# A nanobody on the manganese transport regulator

The nanobody covered a mixed surface of the manganese transport regulator, where helices and loops presented exposed backbone, leucine side chains and several acidic residues.

Target sequence: MAQKTPNTEMSSVQGEYLIRVYTMLREGSRVVGSRLAERLGVSASAVTQAFQRMERQGLAVIDQEWGVQLTPEGRSIAESIIRRHYLIERLLVDTLGFDWADADDEAERLEHSLSPKLETYLFESLGQPTTCPHGNPFPGSPDEERLLGARKLTETKAGESVEILRITEEGEDEGDLLRFAHDHGLLPGTSAVVEEIDLRAGHLMLSVEELHVEMPARWAQCVRVSSPASETTEISG

Starting nanobody: EVQLVESGGGVVQPGGSLRLSCVASRIGYRLLIMAWYRQTPGNQRDWLATILPSGLSAYADSVKGRFTVSRDNAKNTVYLQMNSLRPEDTALYYCRDKYRDYWGQGTLVTVSS

In silico complex, binder last:
């Protein structure tokens, strides 16, 4: 029996709202219209209308207490788009040598054109990647919970050594953060030492490869890092 | 599949200079965080210098002032300029991609009178 697919005629604009809602929810953030309007560069009224449309289509639910949530169908569509986005980023960076800091924008232009056949071929040809080049986990990958639950760089203490795990999707929307990370070696898998955290002044001081780096706190909150070496988290139950 | 290829090693007299180069064997492999190491027989590889994509660089104390790491991103190449060479600089020199953790095969530098 042929199974009907979800509506595949979703506009690219509606898909961008859906992806941003999904990524905010993945990070444990409450989805509020003003934040989403800023990330998308649109008016608050445009966001409100988009939420109402997604709700009418069965993709989202607007909850008074918990904010915007995705239905199972809305989540499934968002996850499909994110998988295509990450695969294109991997192709661009790993195979073609495309600039690591520019790949997110380029993948956004291409993700809606990727056919299911090519998506499957890329996944296999690229060695079944589990993260994008910026460290974010593919939906359903083995390390998804660990990477999504990783602490913020702003939640560390002076003197700690950390491994950079990922720059969040919100961080990829923050102006020049990807360029800054590229230039200063704050790449997934690299190490840094936290020298100073001064949230009142709005910055952190890091040591990366023995080089001192000053980083705005607003960007550091979009960087996820390893747990402290002396702590082991066991999940009971 | 990807190999880092060092070149420019050779025999030089004390006080001399050499410039090493490091490239990737595959087109489309962009060098990001790169480092130079050296190794003598029976010893661990010693870190010498690291260079970030921006060109910012750091050095081990043993080579500060004598060695300079640089890069030409348009050519996707990293260099190690070695000046005032001493017999104790004799070693096999490696470049390393710190981002993907690949090593080159090494190029031999011999400093002898």

Numbering is sequential along each chain and follows no antibody scheme. At the start, the binder's CDR1 loop reached the target's Asp94 to Gly97 stretch and Leu187. CDR2 lay against target residues His182 to His184, Glu209 and Leu211, while CDR3 met the target's Asp94, Pro133, Leu187 and Glu209.

All structures and binding effects here were computed, and none was measured. Each variant was compared with the working design, the best one up to that point.

## 1. R100Y

With R100Y in CDR3, predicted binding improved over the starting design. Arginine had formed a salt bridge with the target's Asp94. Tyrosine instead hydrogen-bonded to that residue and packed against it, a combination that may have suited this helix better than charge pairing. Although binder Leu32 lost its packing on target Leu187, the substitution was kept.

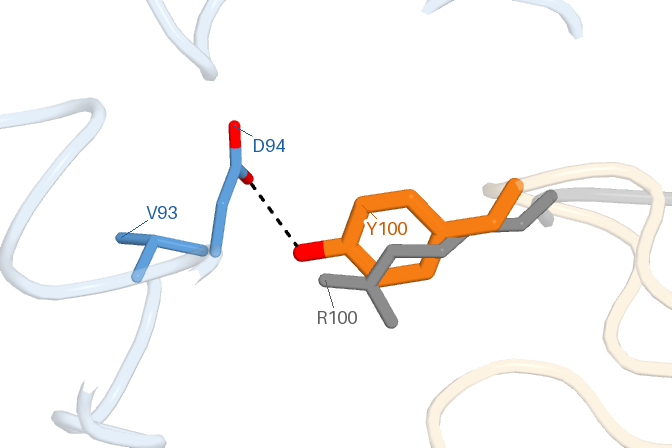
R100Y beside target Val93 and Asp94, with the old side chain gray, the new one orange and target residues blue. In every panel, a dashed line is a polar contact in that particular model; only those that persist from model to model count as bonds in the text.

## 2. Y99P

Modelled with the target, the CDR3 variant Y99P appeared to be a far weaker binder. Tyrosine had rested against the target's Trp100 and Leu187 and hydrogen-bonded to its Pro133 backbone, whereas proline reached only target Thr190. The binder's neighbouring Tyr100 also lost its hold on target Asp94, suggesting that proline had reshaped the loop.

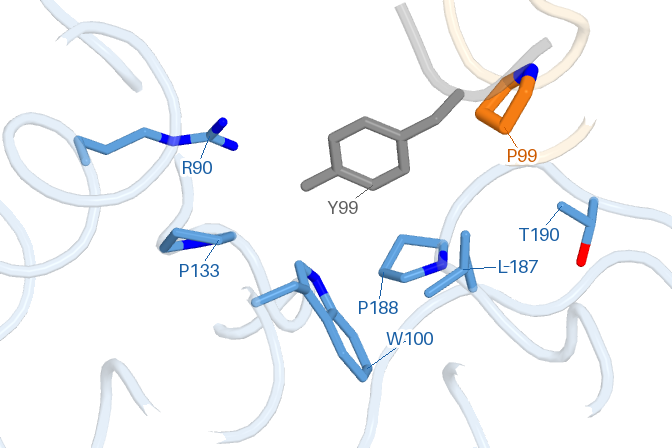
Y99P with target Trp100, Pro133, Leu187 and Thr190.

## 3. L32K and I33T

Swapped into CDR1 of the working design, L32K and I33T severely impaired predicted binding. Binder Ile33 had packed against target Gly185 and Leu187, while Leu32 had only grazed the surface. The variant could not be placed reliably, so its contacts were unknown. Polar side chains may have suited this nonpolar patch poorly, but neither substitution was tested alone.

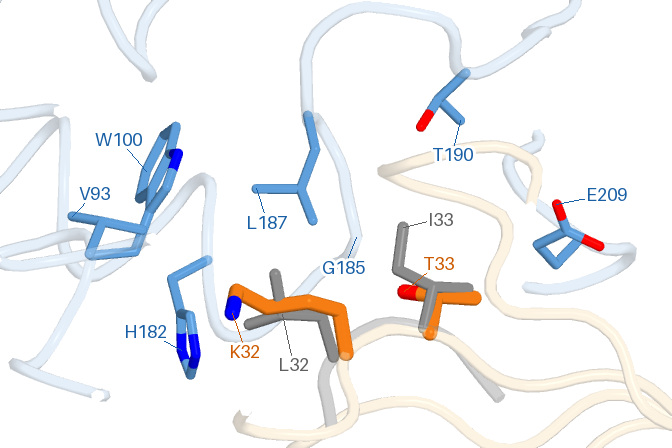
L32K and I33T with target His182, Gly185, Leu187 and Thr190.

## 4. Y100H

With Y100H in CDR3, computed binding deteriorated. Histidine kept neither the hydrogen bond nor the packing on target Asp94, perhaps because its shorter side chain fell out of reach. Binder Tyr99 also moved its hydrogen bond from the backbone of target Pro133 to that of Pro188.

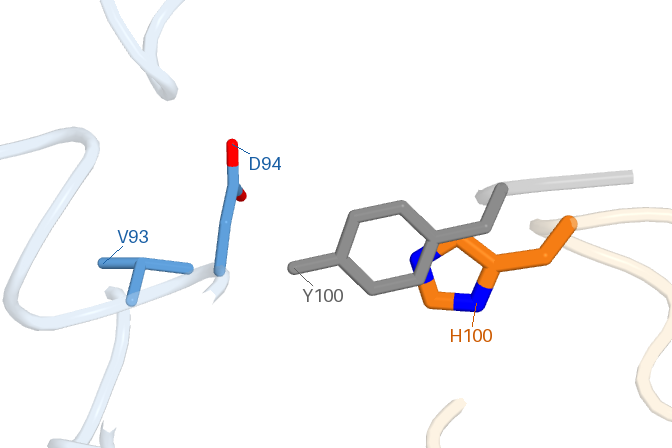
Y100H beside target Val93 and Asp94.

## 5. Y100F

In the model, the Y100F variant looked like a much weaker binder. Phenylalanine still lay against target Asp94 but lacked the hydroxyl needed to hydrogen-bond to it, which suggested that this group mattered. The contacts did not explain why phenylalanine fared worse than histidine. The working design retained Tyr100.

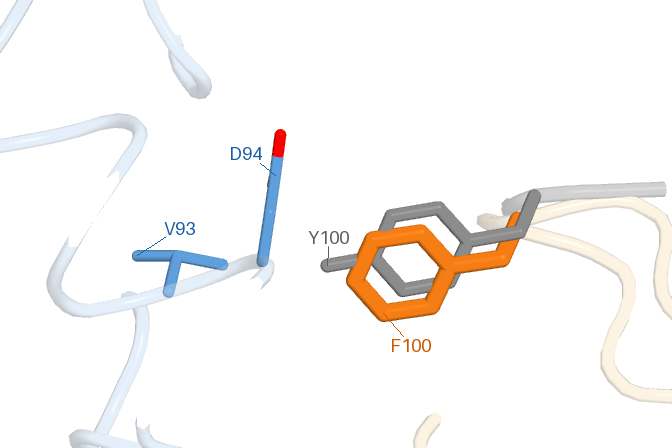
Y100F beside target Val93 and Asp94.

## 6. P53N

Introduced into CDR2, P53N impaired predicted binding. Asparagine preserved proline's packing against target His182 and even added a hydrogen bond to it. Proline restricts the backbone, so its rigidity may have been worth more than the new bond, and it stayed in the working design.

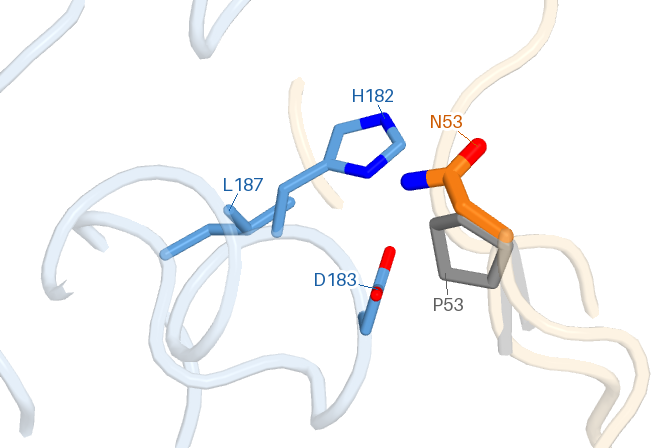
P53N with target His182, Asp183 and Leu187.

## 7. S54G

With S54G in CDR2, expected binding improved. Serine had touched target Asp183 and hydrogen-bonded to its backbone, while glycine made a backbone-to-backbone bond there. Removing the side chain may have let the turn settle closer, since binder Pro53 now packed against that aspartate too.

Elsewhere, binder Leu32 regained target Leu187, and binder Tyr100 lost its hydrogen bond to target Asp94, so that bond was not present in every favorable model. Gly54 joined Tyr100 in the working design.

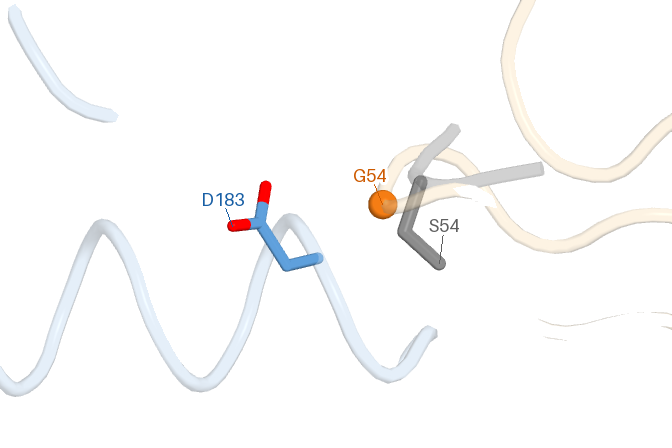
S54G beside target Asp183.

## 8. A58P

The CDR2 variant A58P was modelled as a far weaker binder. Alanine had sat against target Leu211, and proline kept that contact while adding target Glu209. The contacts therefore did not account for the loss. Proline lacks a backbone amide hydrogen and may have disturbed the binder's own structure here.

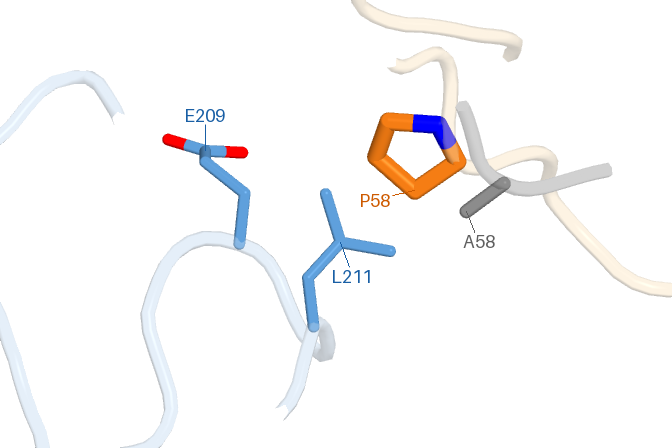
A58P with target Glu209 and Leu211.

## 9. R26K

Placed in CDR1, R26K left predicted binding about the same. Arginine had hydrogen-bonded to the backbone of target Asp94, whereas lysine found no consistent partner. That bond apparently contributed little, though the working design kept Arg26.

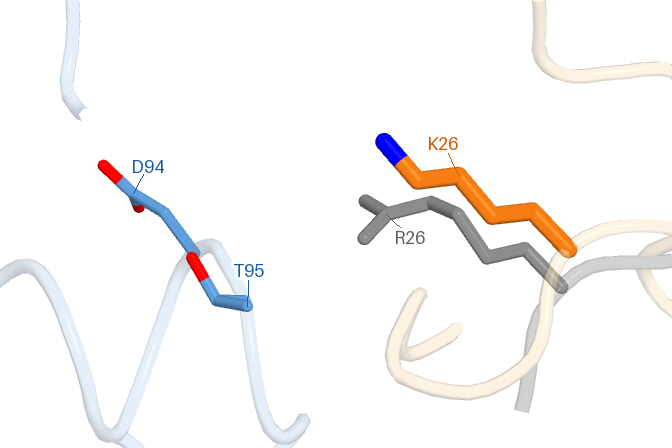
R26K with target Asp94 and Thr95.

## 10. G54S and A58G

With G54S and A58G together in CDR2, computed binding deteriorated sharply. Serine resumed its earlier contacts with target Asp183, and binder Pro53 lost its packing there. Gly58 gave up alanine's contact with target Leu211 and only brushed target Glu209. New contacts elsewhere, including binder Trp47 against target Glu210, did not compensate.

Variant 7 had already favored glycine over serine at position 54. Losing the alanine methyl group may have added to the cost, but A58G was not tested alone.

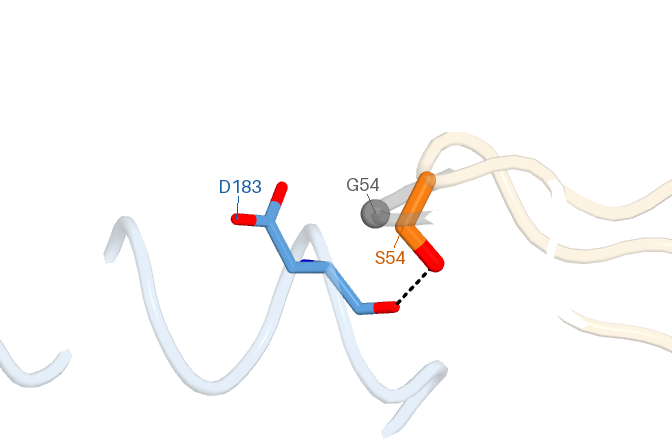
G54S beside target Asp183.

## 11. G28W and L52P

The variant carrying G28W in CDR1 and L52P in CDR2 seemed a much weaker binder in the model. Gly28 had made a backbone-to-backbone hydrogen bond with target Gly97, which tryptophan exchanged for packing on target Leu96. At position 52, proline kept leucine's contacts with target His184 and Leu211 but lost Glu209, as did binder Ile33 and Thr50. Either substitution could have distorted its loop, and their effects could not be separated.

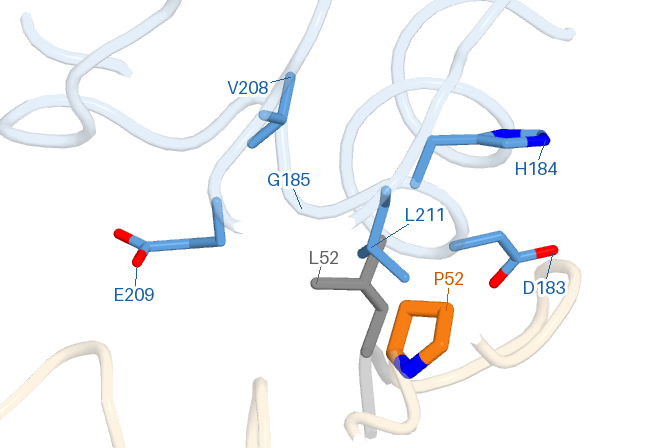
L52P with target His184, Glu209 and Leu211.

## 12. L56R and S57G

Swapped into CDR2, L56R and S57G boosted predicted binding. Leu56 had only skimmed target His184 and Leu211. Arginine packed against Leu211 and hydrogen-bonded to the backbone of target His212, plausibly using both its long aliphatic stem and its polar tip.

Position 57 made only glancing contact with target Leu211 before and after, although glycine may have helped the loop adjust. The gain belonged to the pair, and both substitutions entered the working design.

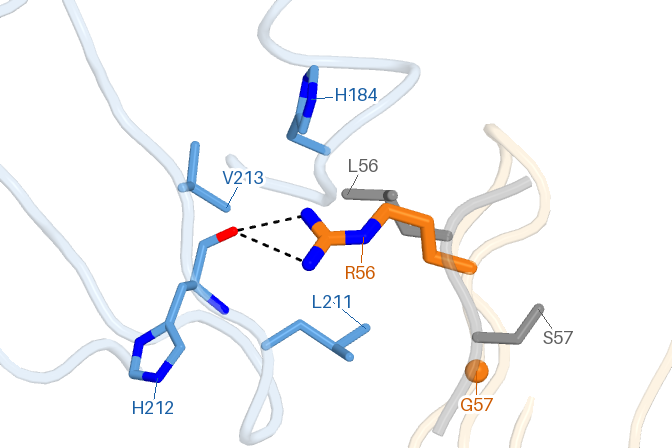
L56R and S57G with target His184, Leu211, His212 and Val213.

## 13. T50D

With T50D in CDR2, expected binding fell steeply. Threonine had packed against target Glu209, and aspartate put a negative charge close to that carboxylate, making repulsion a likely cause. Binder Lys98 also lost its packing on the same glutamate, and binder Tyr99 lost contacts with target Trp100 and Pro133.

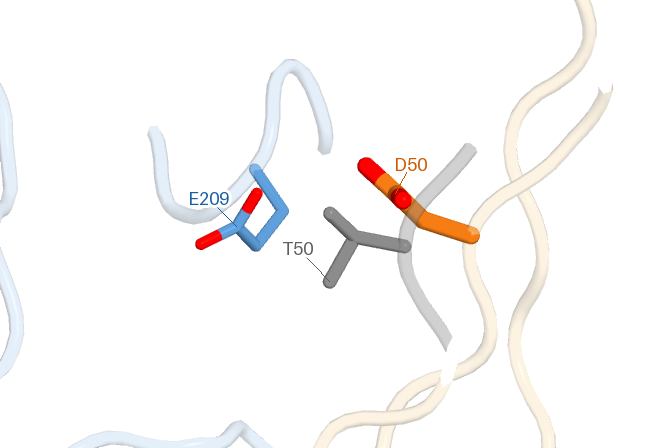
T50D beside target Glu209.

## 14. L52K

The CDR2 variant L52K was predicted to be a far weaker binder. Leucine had nestled among target His184, Glu209 and Leu211. Lysine might have been expected to pair with the glutamate, but no dependable bound arrangement emerged. One possible reason was the cost of burying a charge where a branched nonpolar side chain had fitted.

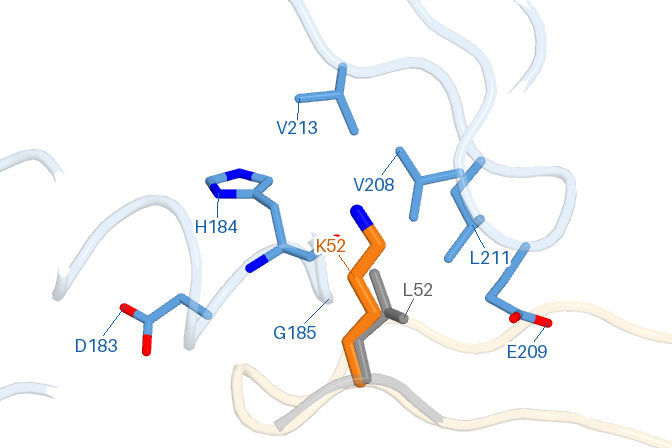
L52K laid onto the earlier design's pose, with target His184, Glu209 and Leu211.

## What the target wants from a binder

The best design carried S54G, L56R, S57G and R100Y. Its interface was modelled with confidence, and its predicted binding was far better than that of the starting nanobody.

Final sequence: EVQLVESGGGVVQPGGSLRLSCVASRIGYRLLIMAWYRQTPGNQRDWLATILPGGRGAYADSVKGRFTVSRDNAKNTVYLQMNSLRPEDTALYYCRDKYYDYWGQGTLVTVSS

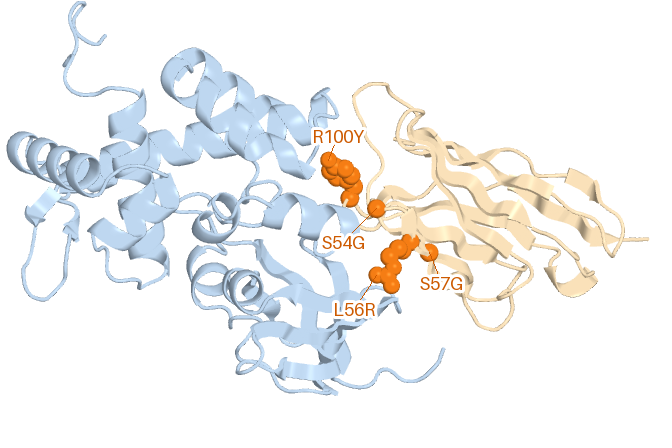
The whole final complex, with the target pale blue, the binder pale orange and side chains that differ from the start as orange spheres.

In CDR3, the predictions favored two tyrosines. In the final model, binder Tyr99 packed against target Trp100 and Leu187 and bonded to the target's Pro133 backbone, while binder Tyr100 both touched and hydrogen-bonded to target Asp94. Binder Lys98 formed a salt bridge with target Glu209, but was never varied.

In CDR2, they favored neutral Thr50, nonpolar Leu52 and Ala58 around the target's Glu209 and Leu211. They also preferred a Pro53 and Gly54 turn against target His182 and Asp183, and the Arg56 and Gly57 pair, with arginine reaching the backbone of target His212. In CDR1, they supported keeping Gly28 and nonpolar Leu32 and Ile33, though only through paired substitutions, while position 26 tolerated lysine.

The predictions disfavored a negative charge at binder position 50, lysine at 52, asparagine at 53, proline at 58 or 99, and histidine or phenylalanine at 100. An added contact alone did not ensure better predicted binding, which appeared to depend on loop shape as well.